# Fitting a nanobody to a BrnT family toxin

A surface that mixes oily and charged side chains poses a double problem: a binder must cover the nonpolar groups without stranding the charges away from water or a partner. The site considered here, on a BrnT family toxin from a Candidatus Aminicenantes bacterium, set aromatic and aliphatic residues among acidic ones. All the structures and binding outcomes below came from prediction, and none was measured.

Target: MKKVRFEWNKRKDLANFRNHGVAFDEAKTVFYDENAIEFYDEDHSLKEVRFLMIGLSSKLRILLVSYTVMEGKDEDIIRIISCRKATKNEQKIYFERLI

Starting nanobody: QVQLVESGGGLVQAGGSLRLSCGASGTGPRINEMGWYRQASGKQRELVASITRLQRPDYADSVKGRFTISRDNAKNTVYLQMNSLKPEDTAVYYCKAYDRTLPDGRHYWGQGTQVTVSS

Structure prediction before any mutation:
């Protein structure tokens, strides 16, 4: 796997935790879930390409993580934009893929 | 509509190599996973290798160490380098692409390309 570095806006991290109960430090652990599912974020890819990931965090909960990627020669930079717990339907998508 | 254009199949002697290519047109960044499946005569179609947009590969146990999947995100093109080919690798190889948006998901198949490995 190519080297990966995470970045985010600290003010957005604090607001996300207040609003959704998920810190970006937890959200980044989803990127190490071998069963995580990558999606294109059609609704929010107007000015920049955005993606979504559904996966299991280090706190053993299924999260939806919104992010962008800056692809480089030696490493990718993943910028976390927001995250929340996955809905029941989103969790179903995650678990049905495993089965 | 996504179109998958495959190339690189053919006849090769055991121990030889082939390189498969598959390009997806008409999608931009939407294709979040691409890969190769194969179907030998009289058998079910099986995963050979897949790779995500974040370059996370997955390989069938039978091909690990011999096959290498790679992906060029700018071209929406996936490659399969097949080395040390065995007669057991003889199959029709199908390109597959996943176009996933929430809550929707679609997948597309190529037409298949024959790989024949002679002993």
């Amino acid at each position: 796997m190519k080297k990966v570095r995470f970045e985010w806006n600290k003010r957005k991290d604090l607001a996300n935790f207040r609003n959704h109960g998920v810190a970006f430090d937890e959200a980044k652990t989803v990127f190490y879930d071998e069963n995580a599912i990558e999606f294109y974020d059609e609704d929010h890819s107007l000015k920049e390409v955005r993606f979504l990931m559904i996966g299991l965090s280090s706190k053993l909960r299924i999260l939806l993580v919104s992010y962008t990627v800056m692809e480089g020669k030696d490493e990718d930079i993943i910028r976390i934009i927001s995250c929340r717990k996955a809905t029941k339907n989103e969790q179903k998508i995650y678990f049905e893929r495993l089965i | 509509q996504v179109q998958l254009v495959e190339s690189g199949g053919g006849l090769v002697q055991a121990g030889g190599s082939l390189r498969l290519s598959c390009g997806a047109s008409g999608t931009g960044p939407r294709i979040n996973e691409m890969g190769w499946y194969r179907q030998a005569s009289g058998k079910q179609r099986e995963l050979v290798a897949s790779i995500t947009r974040l370059q996370r590969p997955d390989y069938a146990d039978s091909v690990k160490g011999r096959f290498t999947i790679s992906r060029d995100n700018a071209k929406n093109t996936v490659y399969l380098q097949m080395n040390s080919l065995k007669p057991e690798d003889t199959a029709v190889y199908y390109c597959k692409a996943y176009d996933r948006t929430l809550p929707d998901g679609r997948h597309y198949w190529g037409q298949g390309t024959q790989v024949t490995v002679s002993s």

Residues were numbered sequentially along each chain, not by an antibody scheme. Each candidate was made from, and compared with, the best design so far, called the template. Changes were always in the nanobody, whose binding loops are CDR1, CDR2 and CDR3.

## CDR3 and the target's strand edge

The first candidate changed proline 103 to arginine in CDR3, where the proline had only grazed the target's Ile93. The modelled interaction got stronger, and this became the template. Arg103 formed salt bridges with the target's Glu42 and Asp43, suggesting that a long, positive side chain suited this acidic loop.

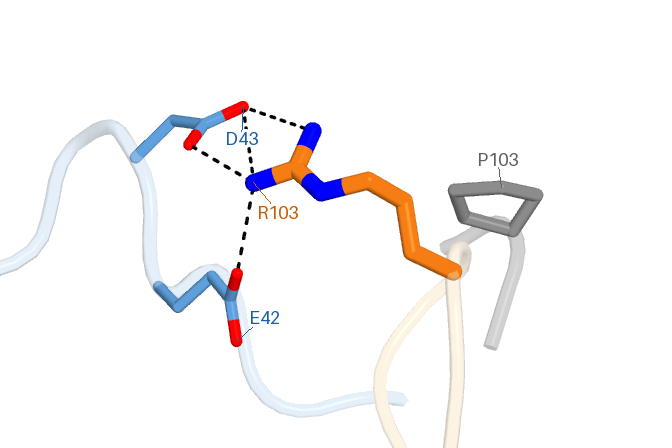
Proline 103 to arginine beside the target's Glu42 and Asp43, with the old side chain gray, the new one orange and target residues blue. Only one of the repeated predictions is pictured each time, with dashes for its possible hydrogen bonds; only those that persist from model to model count as bonds in the text.

Next came arginine 100 to leucine with leucine 102 to serine. Arg100 had lain against the target's Ile37 and Phe39 and hydrogen-bonded to the backbones of Glu38 and Tyr40, while Leu102 had touched Phe39 and Leu52. The predicted loss was large, and no reliable complex emerged. Either change could have loosened the hold around Phe39.

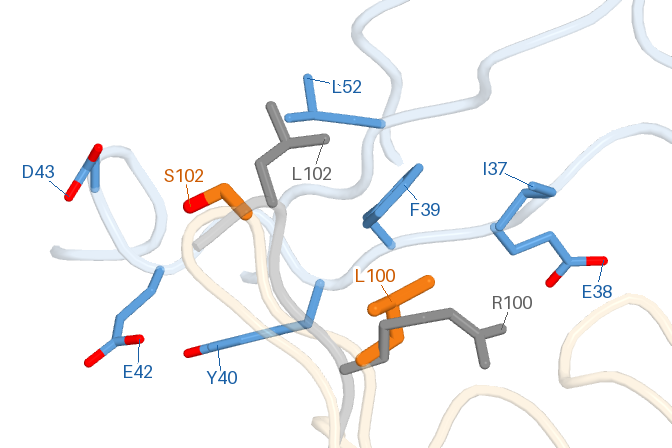
Arginine 100 to leucine and leucine 102 to serine, with target residues 37 to 40, Glu42, Asp43 and Leu52.

## CDR2 and the Phe51 patch

Arginine 53 to tyrosine was paired with arginine 56 to histidine. Arg53 had rested on the target's Phe51 and formed a salt bridge with Glu71; Arg56 had touched Met53 and hydrogen-bonded to the backbones of Phe31 and Asp33. This candidate was predicted to bind much more weakly. Tyr53 remained well engaged, but His56 hardly reached Phe31, making the shorter histidine a plausible, unproven cause.

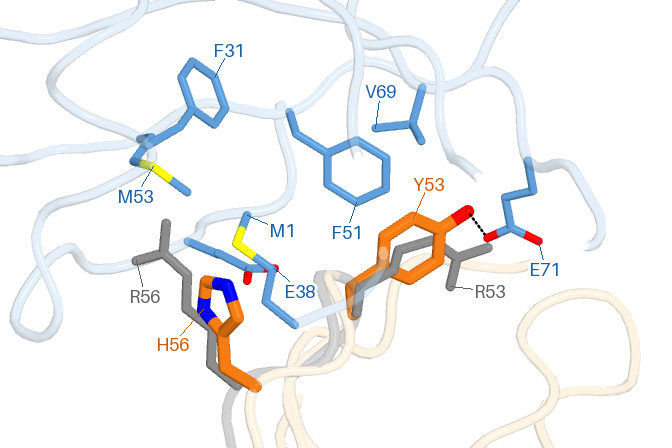
Arginine 53 to tyrosine and arginine 56 to histidine, near the target's Phe31, Glu38, Phe51 and Glu71.

Changing only arginine 53 to tryptophan again altered the residue against Phe51 and Glu71. Predicted binding was about the same, and the template was kept. The ring lay against the target's Phe51, Val69 and Glu71, so broader packing may have offset the missing salt bridge.

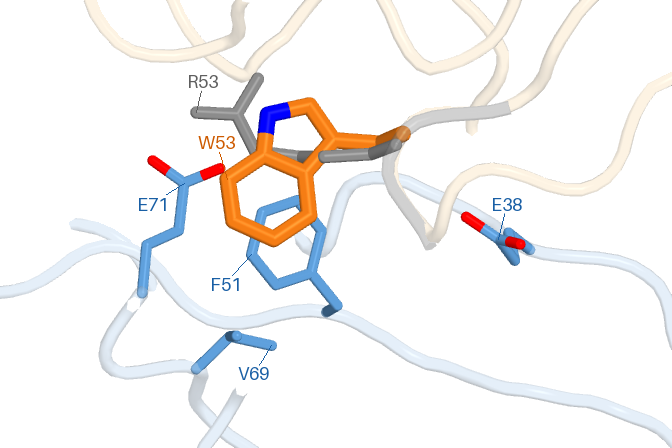
Arginine 53 to tryptophan among the target's Glu38, Phe51, Val69 and Glu71.

## The loops around Phe39 and Tyr40

In CDR3, threonine 101 to valine replaced a residue touching the target's Tyr40 and Glu42. The result was a large predicted loss, with no dependable pose. Valine is nearly the same shape but has a methyl in place of the hydroxyl, so polarity probably mattered here.

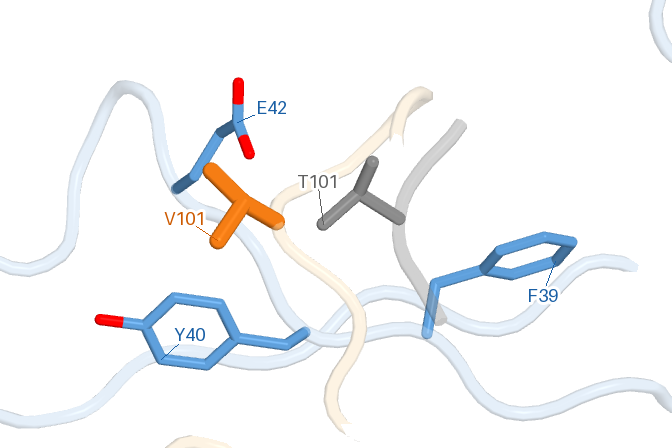
Threonine 101 to valine, laid onto the template's pose beside the target's Phe39, Tyr40 and Glu42.

Leucine 102 to phenylalanine enlarged the side chain resting on the target's Phe39 and Leu52. The modelled interaction got weaker. Phe102 kept those neighbors and added Ile54 and Leu64, so its contacts did not explain the loss; the rigid ring may have fitted less comfortably.

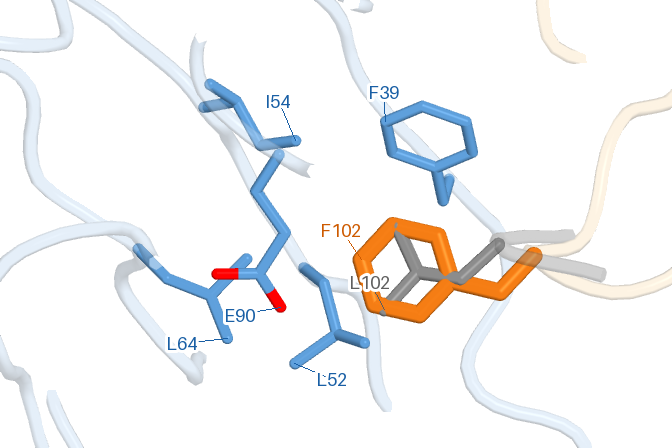
Leucine 102 to phenylalanine among the target's Phe39, Leu52, Ile54, Leu64 and Glu90.

Another candidate combined glutamate 33 to aspartate in CDR1 with arginine 53 to serine. These residues had formed salt bridges with the target's Arg97 and Glu71, respectively, and Arg53 had also covered Phe51. It was a far poorer predicted binder and could not be placed with confidence. Both replacements were shorter and perhaps fell short of their partners.

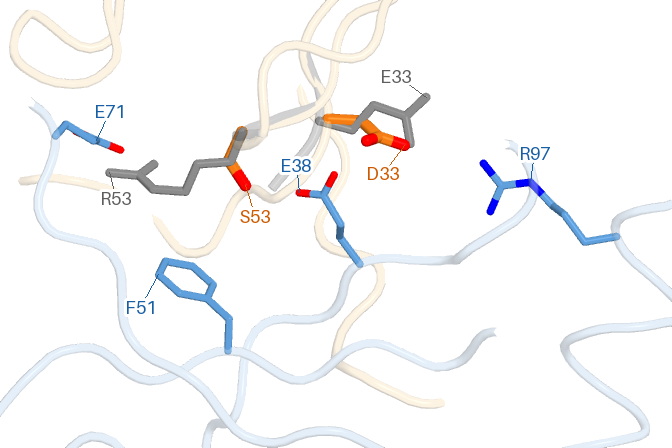
Glutamate 33 to aspartate and arginine 53 to serine, laid onto the template's pose with the target's Glu38, Phe51, Glu71 and Arg97.

Asparagine 32 to aspartate accompanied arginine 100 to tyrosine. Asn32, in CDR1, had brushed the target's Glu38, Phe39 and Tyr40, while Arg100 had run along the same strand. A large predicted loss followed, again without a convincing pose. A new negative charge near Glu38 and the removal of the arginine were both possible causes.

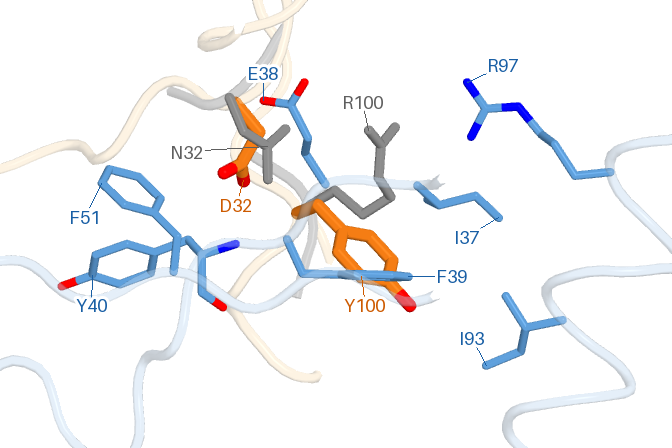
Asparagine 32 to aspartate and arginine 100 to tyrosine, laid onto the template's pose along target residues 37 to 40.

Arginine 100 to valine, made alone, altered the residue that had held this strand while sitting near the like charge of the target's Arg97. The candidate was predicted to bind more weakly. Val100 kept Phe39 and the backbone pairing with Tyr40, but lost Ile37 and the Glu38 hydrogen bond. Those contacts apparently outweighed any repulsion.

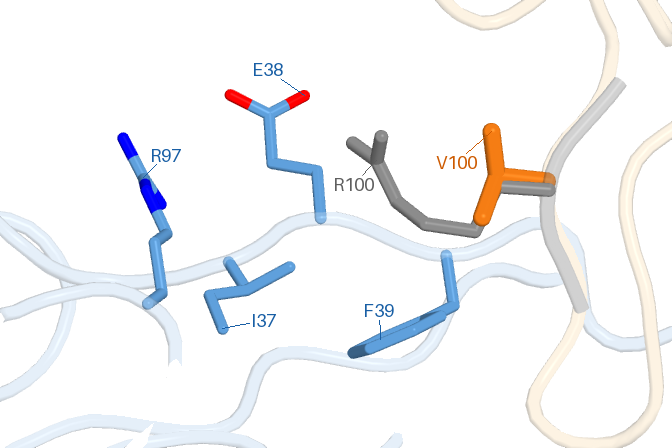
Arginine 100 to valine beside the target's Ile37, Glu38, Phe39 and Arg97.

Proline 29 to phenylalanine, in CDR1, came with arginine 103 to proline. Pro29 had touched the target's Val49, and Arg103 had paired with Glu42 and Asp43. The modelled interaction got much weaker, leaving no trustworthy pose. Undoing the earlier gain probably contributed, though the phenylalanine may also have cost something.

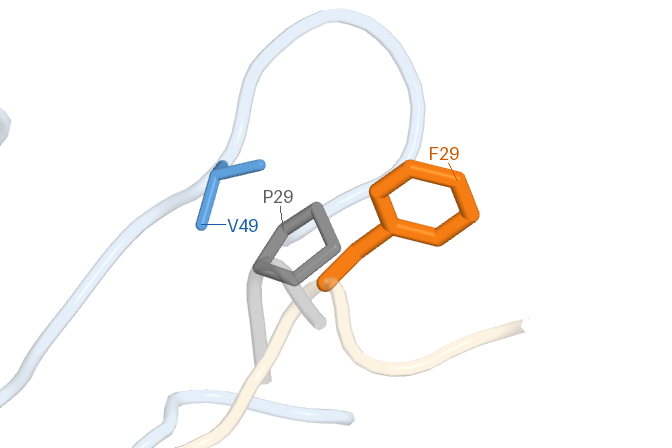
Proline 29 to phenylalanine, laid onto the template's pose beside the target's Val49.

## The charged rim and the Glu38 neighborhood

Aspartate 99 to leucine and glycine 105 to glutamate altered CDR3 positions that had made no lasting contact with the target. The pair gave a predicted gain and was carried forward. Glu105 formed a salt bridge with Arg97 on a target helix, while Leu99 still had no steady partner. The bridge was the likelier explanation, but neither change was isolated, and the binder's Asn32 and Arg53 also gained bonds to Glu38.

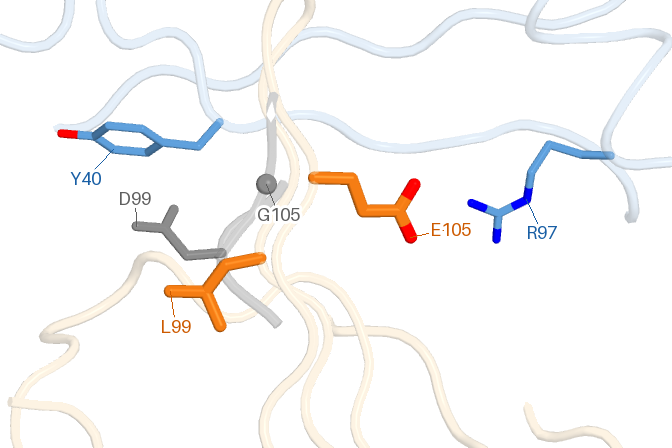
Aspartate 99 to leucine and glycine 105 to glutamate, with the target's Tyr40 and Arg97.

On this template, asparagine 32 to histidine was combined with arginine 103 to lysine. Asn32 had hydrogen-bonded to the target's Glu38, and Arg103 had bridged Glu42 and Asp43. Predicted binding was much weaker. His32 merely leaned on Glu38, and Lys103 paired only with Asp43. Either deficit could have been responsible, even though the binder's Arg106 picked up Glu42.

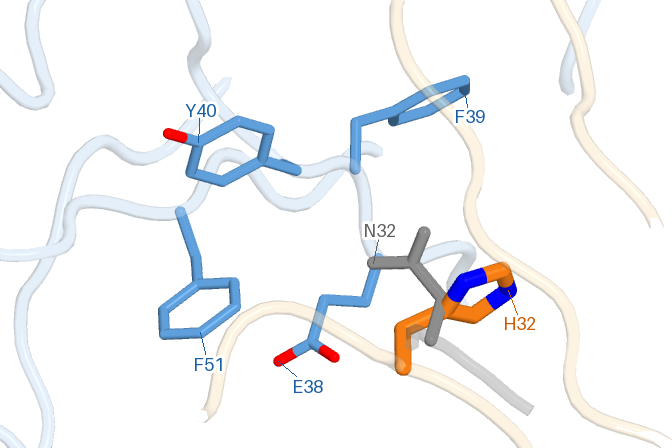
Asparagine 32 to histidine beside the target's Glu38, Phe39, Tyr40 and Phe51.

Arginine 53 to lysine kept the charge of a residue that had covered the target's Phe51 and paired with Glu38 and Glu71. This was a poorer predicted binder. Lys53 retained only Phe51. Since tryptophan had been tolerated, a broad, flat group seemed more useful here than charge alone.

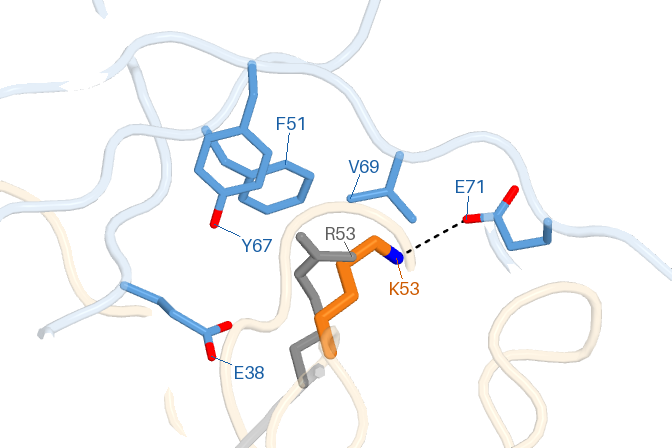
Arginine 53 to lysine among the target's Glu38, Phe51, Tyr67, Val69 and Glu71.

Arginine 100 to leucine, now made alone, revisited the contact with target residues Ile37 through Tyr40. The predicted loss was large. Like valine, leucine kept Phe39 and Tyr40 but gave up Ile37 and the Glu38 backbone, reinforcing the inference that arginine's reach and hydrogen bonding mattered.

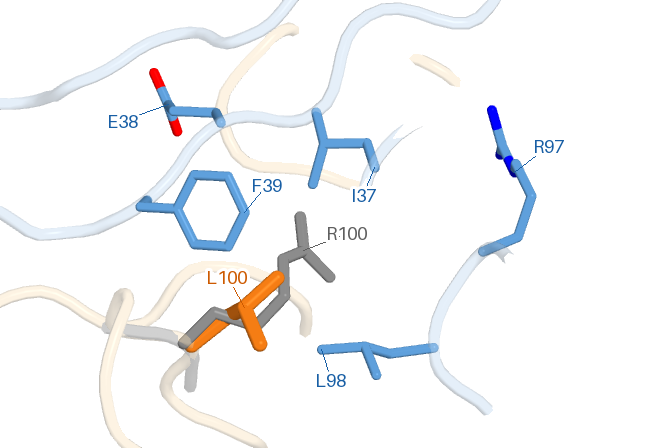
Arginine 100 to leucine with the target's Ile37, Glu38, Phe39, Arg97 and Leu98.

## CDR1 and CDR2 over the target's strands

Arginine 30 to proline changed a CDR1 residue that, in this template, had touched only the target's Tyr40. The candidate was predicted to bind more tightly and became the template. Pro30 nestled against Tyr40, Val49 and Phe51. Its compact ring probably suited this nonpolar patch and may also have stiffened the loop.

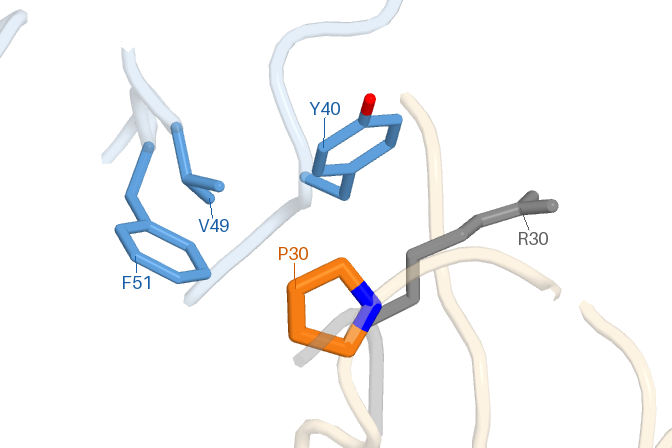
Arginine 30 to proline against the target's Tyr40, Val49 and Phe51.

Proline 29 to tyrosine was then joined with arginine 53 to serine. Pro29 had lain on the target's Tyr40, and Arg53 had engaged Glu38, Phe51 and Glu71. The modelled interaction got far weaker. Tyr29 still met Tyr40, whereas Ser53 kept only a hydrogen bond to Glu38. Leaving Phe51 and Glu71 was a likely cost, although serine was never tried alone.

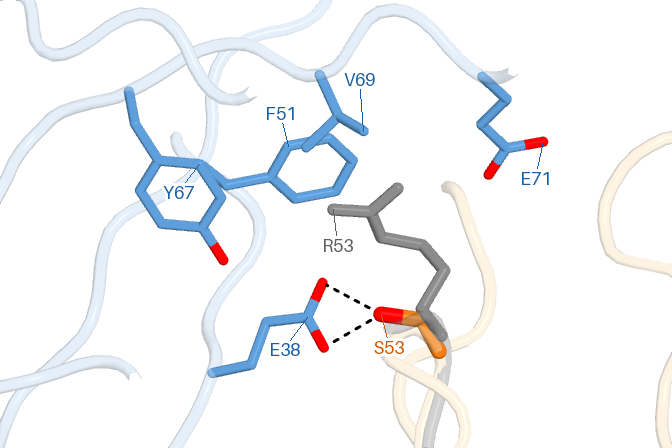
Arginine 53 to serine among the target's Glu38, Phe51, Tyr67, Val69 and Glu71.

Asparagine 32 to isoleucine came with arginine 53 to tryptophan. Both old residues had made polar bonds to the target's Glu38, and Arg53 had also met Phe51 and Glu71. The combination was a better predicted binder and was kept. Ile32 lay against Glu38, Phe39 and Phe51, Trp53 rested on Phe51, and the binder's Thr52 and Leu54 took up hydrogen bonding to Glu38. Nonpolar packing thus seemed to improve while the glutamate retained partners. Tryptophan alone had been neutral on an earlier template, but isoleucine's share was not isolated.

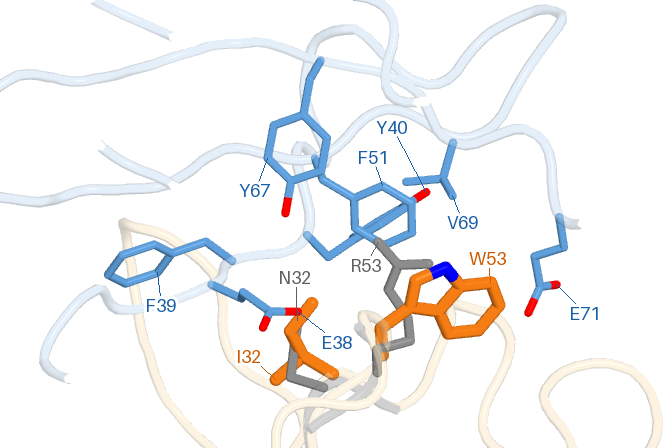
Asparagine 32 to isoleucine and arginine 53 to tryptophan, near the target's Glu38, Phe39, Phe51 and Glu71.

## The assembled interface

That candidate was the best overall, with a confidently modelled interface and a large predicted gain over the start. It carried the new residues Pro30, Ile32, Trp53, Leu99, Arg103 and Glu105.

Final nanobody: QVQLVESGGGLVQAGGSLRLSCGASGTGPPIIEMGWYRQASGKQRELVASITWLQRPDYADSVKGRFTISRDNAKNTVYLQMNSLKPEDTAVYYCKAYLRTLRDERHYWGQGTQVTVSS

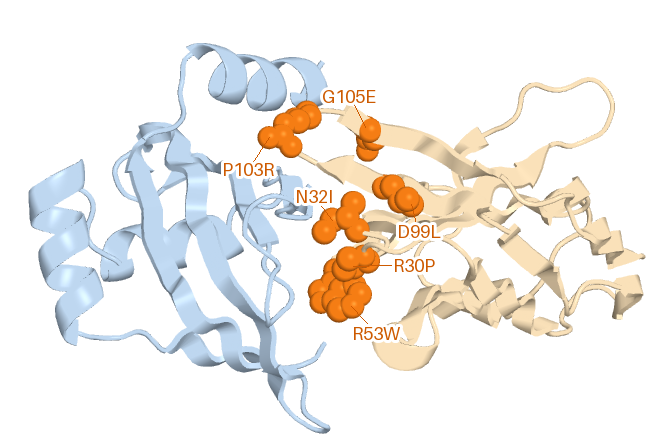
The whole final complex, with the target pale blue, the binder pale orange and side chains that differ from the start as orange spheres.

For this target, the predictions favored a nonpolar center ringed by matched charges. The patch formed by the target's Phe39, Tyr40, Val49 and Phe51 suited proline at binder position 30, isoleucine at 32 and a broad side chain such as tryptophan at 53. The exposed strand edge favored arginine at binder position 100, followed by polar threonine at 101 and leucine at 102. At the rim, the best models placed Arg103 against the target's Glu42 and Asp43, Glu105 against its Arg97, and Thr52 and Arg56 against its Glu38.

The predictions argued against aliphatic replacements at binder position 100, valine at 101, phenylalanine at 102 and lysine at 53. Serine at 53, histidine at 56, aromatic rings at 29 and aspartate or histidine at 32 also appeared in poorer predicted binders, though only alongside other changes.